Designing an antibody Fv against an acidic helical surface

A lone histidine is the only ring-shaped side chain in this binding site. It sits on a helical surface rich in glutamate and aspartate, with a few hydrophobic residues among the charges. The target is a DUF3562 domain-containing protein from Agromyces, possibly just one domain of it, and the binder is an antibody Fv.

Target sequence: MNESEEERAVEEVADRLAERFPGVPRNHVEEVVNDVHLALDGHRIRDFVPVLVEHDARKRLRDEGIRPTHIGDPPDAPPAPPMLRAGKG

Starting design: VH: QVQLQQSGPRLVRPSQTLSLTCAISGDPITGSLHTWNWIRQSPSRGLEWLGYTRYSSSWSNDYAVSVKSRITVNPDTSRNQFTLQLNSVTPEDTALYYCARQYLGRGFQYWGQGTLVTVSS VL: QSALTQPASVSGSPGQSITISCTGTSSDIGNYNYVSWYQQHPDKAPKVLLYYVSTRASGVSSRFSGSKSGNTASLTISGLQAEDQADYHCSSTDSNYISVFGGGTKLTVL

Co-folded model of the target and the binder:
């Protein structure tokens, strides 16, 4: 996998995670995906990078207290409750 | 492999619109983690980021405050290129203009060849 | 605008190490690790040396290293060579993809 193919695969990860976390601003999903991706710059086997990015970015988003949309949610499911971040200043 | 090729006029008169084009080869302009930027350089101000266009579900732009009232950056997916329009130019807009691609966190890794634009009567 | 402050010039002799500082604020360098450094020779486009504070771009010598402390990023060039004589620029990018550059530093190799 060359650098351009890896970047495209990571873009697809960002798209999937943005769909699974619709209450998160798209730019924040992109920031998390990108930071996880950059942390893997030293990883020897590049073909695993997109899978590792998705796993680690999803975990980081969940650890921030953000609830993902469940796999298979119907398109007309009620919107997730609004999320408020107390003390962020 | 990714290459940016610039074109456009090198002389523009004051009060007119500066227009430049950046043609992209090697990757599509619609990559969601990339921004397509214009940056200019002058002896008095050094490198100055002007703005970008990007595609993430839809097209969006952001611009430097110093030029925000006068600048537009437009994508063209059919030609895989993007343009700079800077309205109402003055001699202070005389600069070497670059297009550049940014991947967030990896900086501007691909630059066009540069276009020196002179704004003069 | 130049939101990042760099020294206007630095100099060193071959074989020495030099450091170029890039000072911003909590709005850029303080809050974001999206710091990059560019080398620019006369009549050439800038070329990325480092990104994400300290990661070397492909093909860049290990003589170039980067760090960040608080609101200040630093580029260190060890084993200074004549071809290192160039302009050096720092940049910071935020999570909305807004970028700012430093004023640039002219490195002279004596």
């Amino acid at each position: 996998m060359n650098e351009s193919e890896e970047e495209r695969a990571v873009e697809e990860v960002a798209d999937r995670l943005a769909e699974r976390f619709p209450g998160v601003p798209r730019n924040h999903v992109e920031e998390v995906v990108n930071d996880v991706h950059l942390a893997l710059d030293g990883h020897r086997i590049r073909d695993f990078v997109p899978v590792l990015v998705e796993h680690d970015a999803r975990k980081r988003l969940r650890d921030e207290g953000i609830r993902p949309t469940h796999i298979g949610d119907p398109p007309d499911a009620p919107p997730a409750p609004p999320m408020l971040r107390a003390g962020k200043g | 492999q990714v290459q940016l090729q610039q074109s456009g006029p090198r002389l523009v008169r004051p009060s007119q619109t500066l227009s430049l084009t950046c043609a992209i080869s090697g990757d599509p302009i619609t990559g969601s983690l990339h921004t397509w930027n214009w940056i200019r350089q002058s002896p008095s101000r050094g490198l100055e980021w002007l703005g970008y266009t990007r595609y993430s579900s839809s097209w969006s732009n952001d611009y430097a405050v110093s030029v925000k009232s006068r600048i537009t950056v437009n994508p063209d997916t059919s030609r895989n290129q993007f343009t700079l329009q800077l309205n109402s130019v003055t001699p202070e807009d005389t600069a070497l203009y670059y297009c550049a691609r940014q991947y967030l966190g990896r900086g501007f890794q691909y630059w066009g060849q540069g276009t020196l634009v002179t704004v003069s009567s | 605008q130049s939101a990042l402050t760099q020294p206007a010039s630095v100099s060193g002799s071959p074989g020495q190490s030099i450091t170029i500082s890039c000072t911003g604020t909590s709005s850029d360098i303080g809050n974001y690790n999206y710091v990059s450094w560019y080398q620019q020779h006369p009549d050439k486009a800038p070329k990325v040396l480092l990104y994400y504070v300290s990661t070397r771009a492909s093909g860049v010598s290990s003589r170039f290293s980067g760090s960040k402390s608080g609101n200040t990023a630093s580029l260190t060039i060890s084993g200074l060579q004549a071809e290192d004589q160039a302009d050096y620029h720092c940049s910071s990018t935020d999570s909305n993809y807004i970028s700012v550059f430093g004023g640039g530093t002219k490195l002279t190799v004596l």

All structures and binding changes here come from computation, and none has been measured. Binder residues are marked heavy or light and numbered sequentially along each chain, not by an antibody scheme; unmarked residues belong to the target. Each mutant is built on and compared with the template, the best design so far.

Are heavy H34→K and heavy Y103→W together likely to hurt the interaction with the target?

Result: No, they are predicted to help. In CDR-H1, heavy H34 hydrogen-bonds to target E7, whereas the lysine forms a salt bridge with E11. In CDR-H3, heavy Y103 lies against E7 and H37 and hydrogen-bonds to the latter; tryptophan covers E7 and E11 and bonds to N34. A positive charge and a broader ring plausibly suit these glutamates, but neither mutation can take the credit alone. Both enter the template.

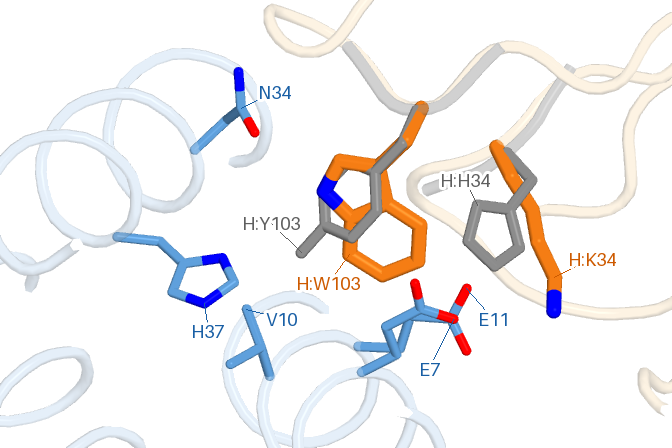
Heavy H34→K and Y103→W near target E7, E11, N34 and H37, with old side chains gray, new ones orange and target residues blue. Dashes in these pictures mark polar contacts in a single prediction; the description keeps to bonds found in a majority of the models.

In which direction, if any, does binding move with heavy S56→Q?

Result: In neither, by prediction, so the template keeps serine. Heavy S56 in CDR-H2 hydrogen-bonds to R26 and E30. Glutamine retains the bond to E30 and rests against R26, apparently an even exchange between polar side chains.

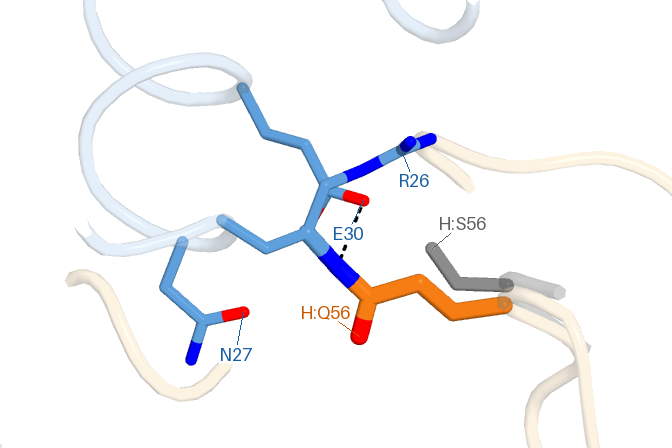
Heavy S56→Q beside target R26, N27 and E30.

Would heavy W103→K hurt how the binder sticks?

Result: No, it is expected to have no real effect. Tryptophan's contacts with E11 and N34 go, while lysine lies along E7 and forms a salt bridge with it. Other contacts are gained and lost around the site. Charge pairing may make up for the missing ring. Tryptophan stays.

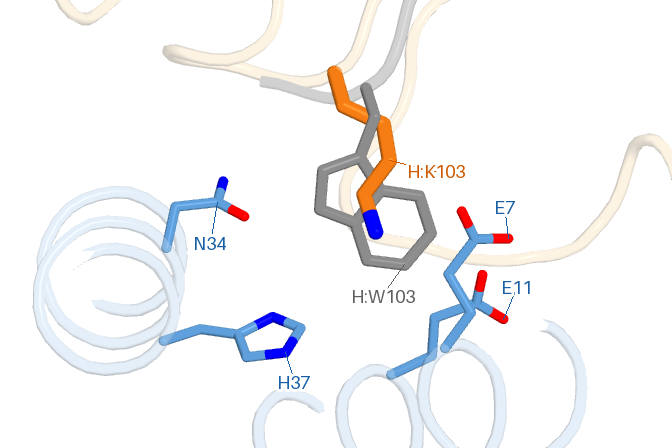
Heavy W103→K with target E7, E11, N34 and H37.

What is the net effect of combining heavy G31→K with heavy L33→Y in CDR-H1?

Result: A net loss in predicted binding, and neither is kept. Heavy G31 only grazes E11; lysine lies against it and pairs with E7. Tyrosine covers the same patch as heavy L33, made of V10, E11, A14 and E30. Elsewhere, hydrogen bonds from heavy S32 to D15 and heavy S56 to R26 disappear, as does the salt bridge from heavy R101 to E7. These losses may outweigh the new charge pair.

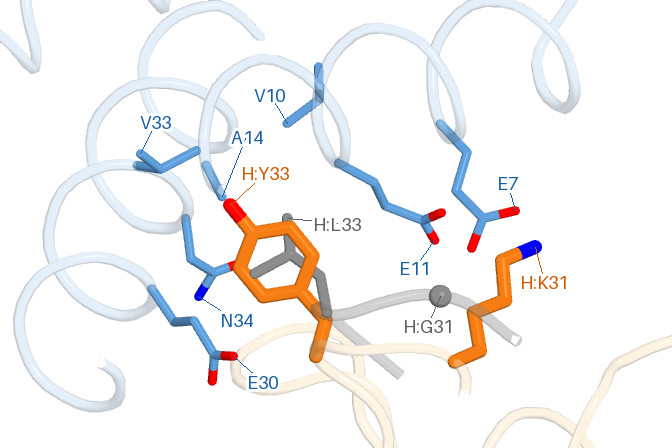
Heavy G31→K and L33→Y among target E7, V10, E11, A14 and E30.

Does heavy L33→Y on its own affect binding?

Result: It seems to: modelled binding weakens, so leucine stays. Tyrosine keeps leucine's contacts and extends to V33 and N34, but heavy S32 again loses D15. The larger ring probably fits at the expense of its neighbor. Touching more of the target does not guarantee a better design.

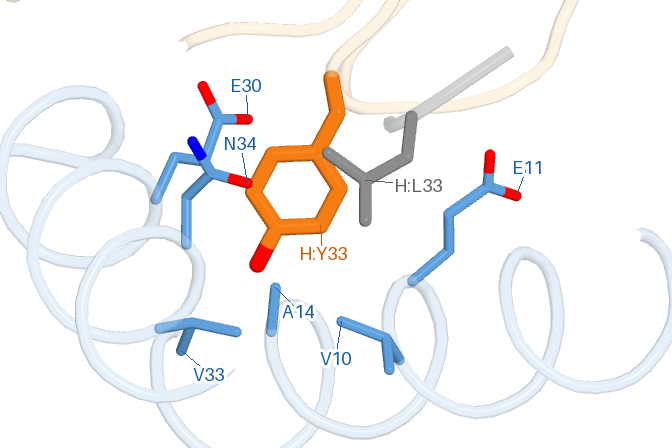
Heavy L33→Y against target V10, E11, A14, E30, V33 and N34.

Is heavy R106→G likely to harm the interaction?

Result: Yes, it is predicted to, and arginine is retained. Heavy R106 in CDR-H3 hydrogen-bonds to H37, lies against L38 and forms a salt bridge with D41. Glycine makes no lasting contact. Arginine seems well matched here, offering a hydrocarbon stem to the leucine and a charged tip to the aspartate.

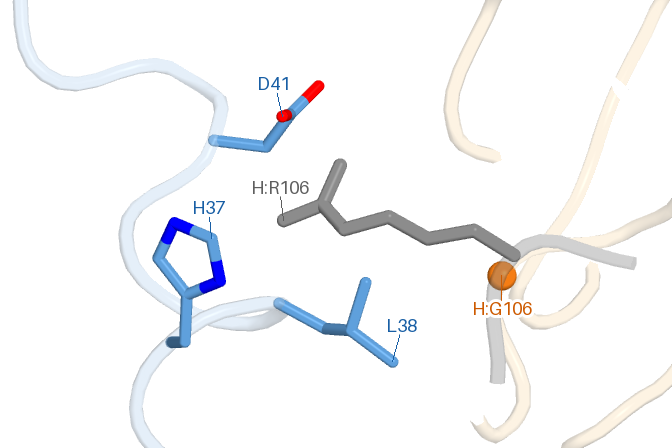
Heavy R106→G beside target H37, L38 and D41.

Which way does binding go with heavy G105→N?

Result: Sharply upward in the prediction, and this mutant becomes the template. Heavy G105 in CDR-H3 only brushes N34 and L38, while asparagine hydrogen-bonds to N34, as one amide readily does with another. Heavy W103 gives up N34 and its packing against E11 but reaches V10, and heavy K34 gains a salt bridge with E7. The benefit may come from both the new bond and this rearrangement.

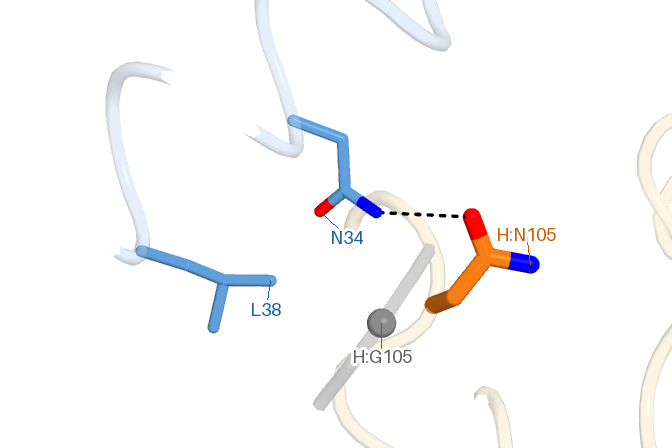
Heavy G105→N with target N34 and L38.

Would heavy L33→R loosen the binder's hold?

Result: Yes, it is predicted to hurt badly, and leucine remains. Arginine leaves A14 and E30, pairs with E7 and hydrogen-bonds to N34 and H37. The binder shifts on the target, with heavy S32 losing D15 and heavy K34 losing E7. Even on an acidic target, the patch around V10 and A14 appears to prefer a compact hydrophobic side chain.

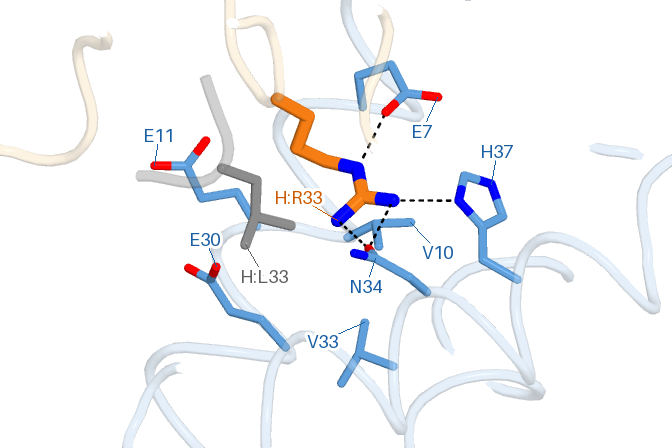
Heavy L33→R among target E7, V10, E11, E30, N34 and H37.

What is the overall effect of heavy L33→Y together with light Y34→N?

Result: A large loss in computed binding, so the template stands. The binder shifts, and the new heavy tyrosine leaves V10 and hydrogen-bonds to D15 and R26. Light Y34 in CDR-L1 only skims E31, N34 and D35 in this template, and asparagine has no stable contact. The heavy mutation was already unfavorable on an earlier template, so the light mutation's share is unclear.

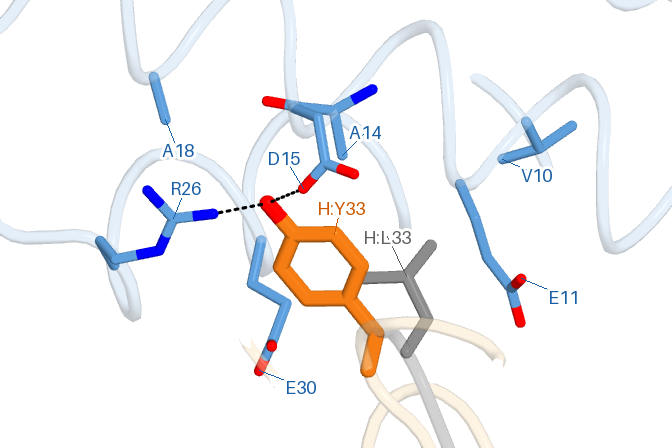
Heavy L33→Y near target V10, E11, A14, D15, R26 and E30.

Does heavy S32→I make a difference to binding?

Result: It appears to: predicted binding weakens greatly, and serine is kept. Heavy S32 in CDR-H1 hydrogen-bonds to D15 and R26. Isoleucine has no hydroxyl for this and leans on E11 instead, while heavy K34 loses its salt bridge with E7. A small polar side chain seems the better partner for these charged residues.

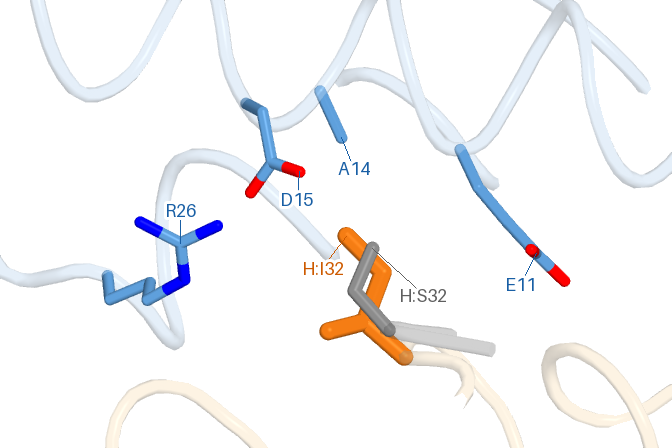
Heavy S32→I with target E11, A14, D15 and R26.

Should we expect light Y97→W to hurt the interaction?

Result: Yes, the predicted damage is large, and the template is unchanged. Light Y97 in CDR-L3 rests against E30 and hydrogen-bonds to it, whereas tryptophan hardly meets it. The neighboring light N96 also loses its bond to N27. An aromatic ring alone is apparently not enough; tyrosine's shape and hydroxyl probably matter.

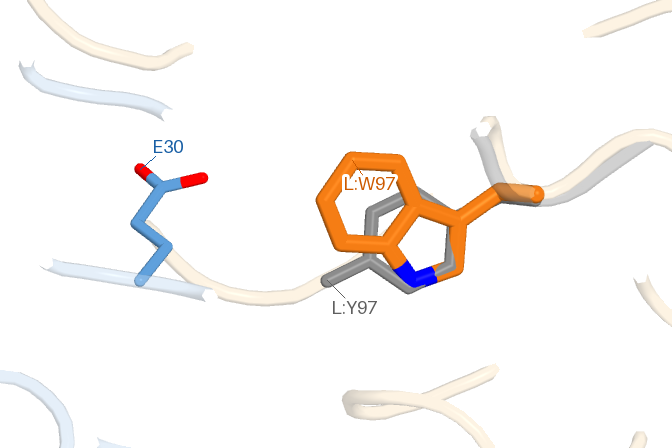
Light Y97→W beside target E30, with the old binder laid onto the new pose.

In which direction does light Y97→N move binding?

Result: Downward: modelled binding deteriorates, so tyrosine stays. Asparagine can form hydrogen bonds but is presumably too short to reach E30, and it holds no steady contact. The penalty is smaller than with tryptophan, perhaps because the surrounding contacts survive.

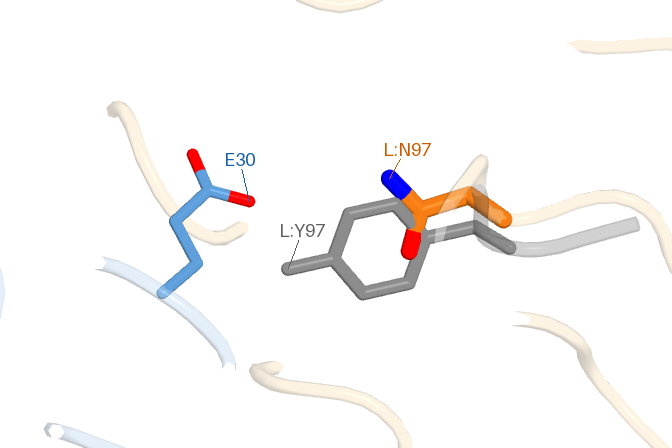
Light Y97→N beside target E30.

Would heavy L104→G hurt how the binder sticks?

Result: No, it is predicted to help, and glycine joins the template. Heavy L104 in CDR-H3 presses against N34, while glycine scarcely reaches N34 and L38, so the local contacts do not explain the gain. Elsewhere, heavy W103 settles against E11, heavy S32 bonds to the E11 backbone and heavy S56 regains E30, although some other contacts lapse. Removing the side chain may let the loops seat better.

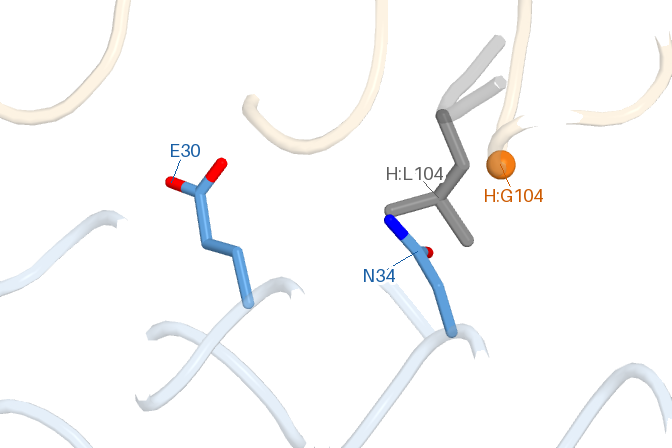
Heavy L104→G near target E30 and N34.

What is the net effect of heavy L33→K with heavy W103→R?

Result: A large net loss in predicted binding, and neither is carried forward. In the template, heavy L33 covers V10, E11, A14 and E30, and heavy W103 covers E7, V10, E11 and H37. The mutant cannot be placed reliably on the target, so its contacts are unknown. Putting charges in place of both hydrophobic groups around V10 is a plausible cause, but their effects cannot be separated.

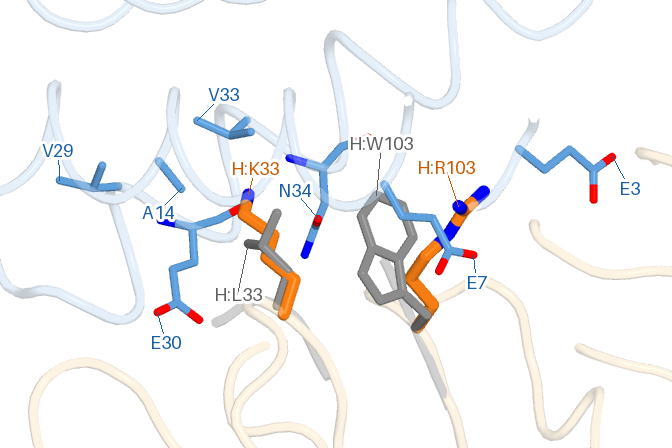
Heavy L33→K and W103→R, laid onto the earlier design's pose, near target E7, A14, E30, V33 and N34.

Does heavy G104→K affect binding?

Result: It seems to: computed binding falls steeply, and glycine remains. Lysine lies against N34, which glycine only grazes, and finds no acidic partner. The binder shifts, heavy W103 loses its packing against E11, and hydrogen bonds from heavy R106 to the H37 backbone and light Y34 to D35 break. Taken with the leucine comparison, this suggests that a long side chain gets in the way here.

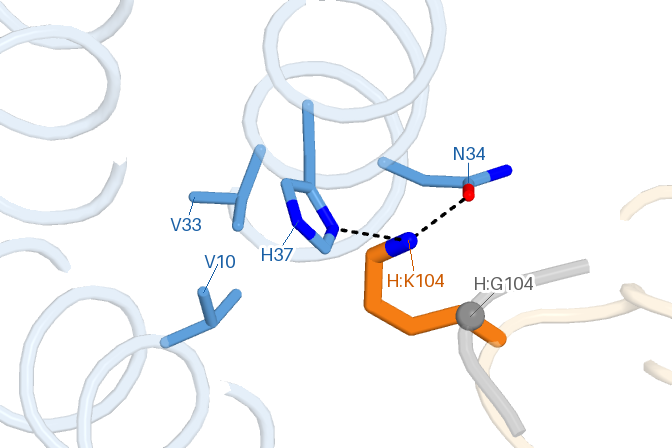
Heavy G104→K among target V10, V33, N34 and H37.

Is heavy G31→Y likely to hurt the interaction?

Result: Yes, severely, according to the prediction, so the template keeps glycine. Tyrosine lies against R8 and E11, where glycine makes only a glancing contact with E11. However, heavy K34 loses its salt bridge with E11, and the hydrogen bonds of CDR-H1 rearrange. The ring, or the loss of glycine's flexibility, may reshape the loop unfavorably.

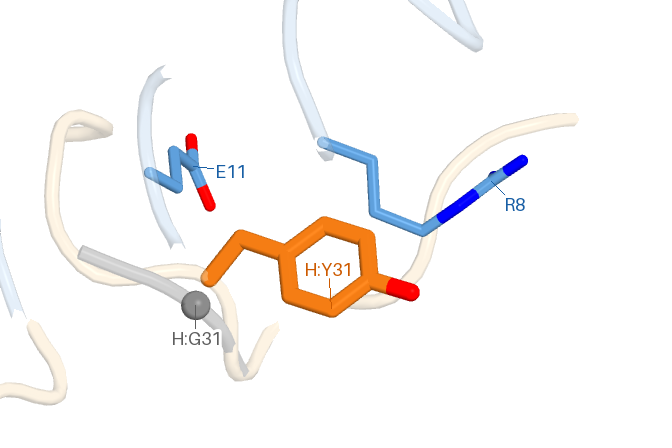
Heavy G31→Y with target R8 and E11, the old binder laid onto the new pose.

Which way does binding go when light Y34→R is paired with light S95→N?

Result: Downward: predicted binding worsens, and neither is adopted. In this template, light Y34 hydrogen-bonds to D35 and rests on D35 and L38; arginine merely skims E31 and N34. In CDR-L3, asparagine packs and hydrogen-bonds with E31, which light S95 only brushes. Heavy R106 also loses part of its hold on H37. The losses seem to outweigh the gain, though neither mutation is tested alone.

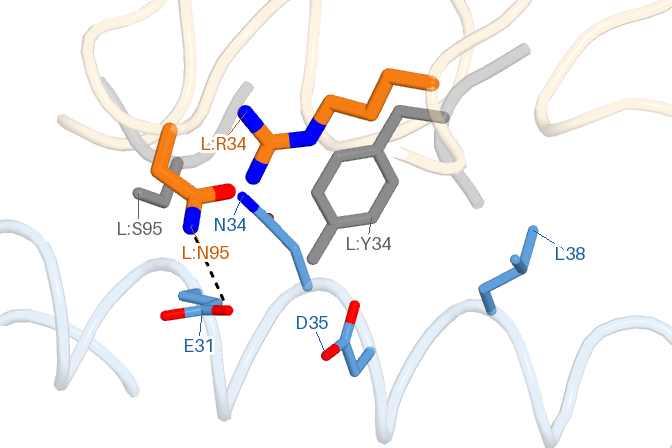
Light Y34→R and S95→N near target E31, N34, D35 and L38.

The best design overall carries heavy H34→K, Y103→W, L104→G and G105→N. It is predicted to bind far better than the starting design, and its interface is modelled with confidence.

Final design: VH: QVQLQQSGPRLVRPSQTLSLTCAISGDPITGSLKTWNWIRQSPSRGLEWLGYTRYSSSWSNDYAVSVKSRITVNPDTSRNQFTLQLNSVTPEDTALYYCARQWGNRGFQYWGQGTLVTVSS VL: QSALTQPASVSGSPGQSITISCTGTSSDIGNYNYVSWYQQHPDKAPKVLLYYVSTRASGVSSRFSGSKSGNTASLTISGLQAEDQADYHCSSTDSNYISVFGGGTKLTVL

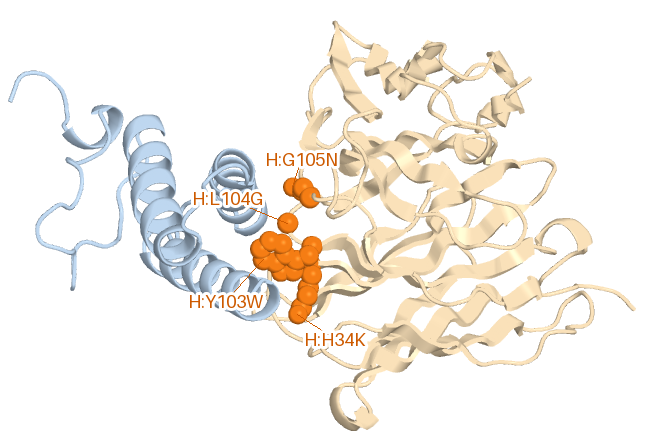
The whole final complex, with the target pale blue, the binder pale orange and the side chains that differ from the start as orange spheres.

So what does this target want from a binder? The predictions favor hydrophobic cover around V10 and A14, surrounded by well-placed charges. Leucine at heavy 33 outranks both tyrosine and arginine. Tryptophan at heavy 103 extends the cover, although lysine does about as well on an earlier template. Positive side chains meet the acids: heavy K34 with E11, heavy R54 with E30, heavy R101 with E7, and heavy R106 with D41 beside H37 and L38.

The predictions also favor hydroxyls aimed at carboxylates, notably heavy S32 at D15 and light Y97 at E30. Light Y34 and light Y51 do the same at D35 and D41 while joining light Y52 around L38, and heavy 56 accepts serine or glutamine. CDR-H3 does best with glycine at heavy 104 and asparagine at heavy 105, though that asparagine's bond to N34 is not evident in the final interface.

They argue against bulky rings at heavy 31 and 33, long side chains at heavy 104, and giving up heavy S32, heavy R106 or light Y97. Above all, they discourage adding positive charge simply because the target is acidic: a new contact is expected to help only when the rest of the interface can accommodate it.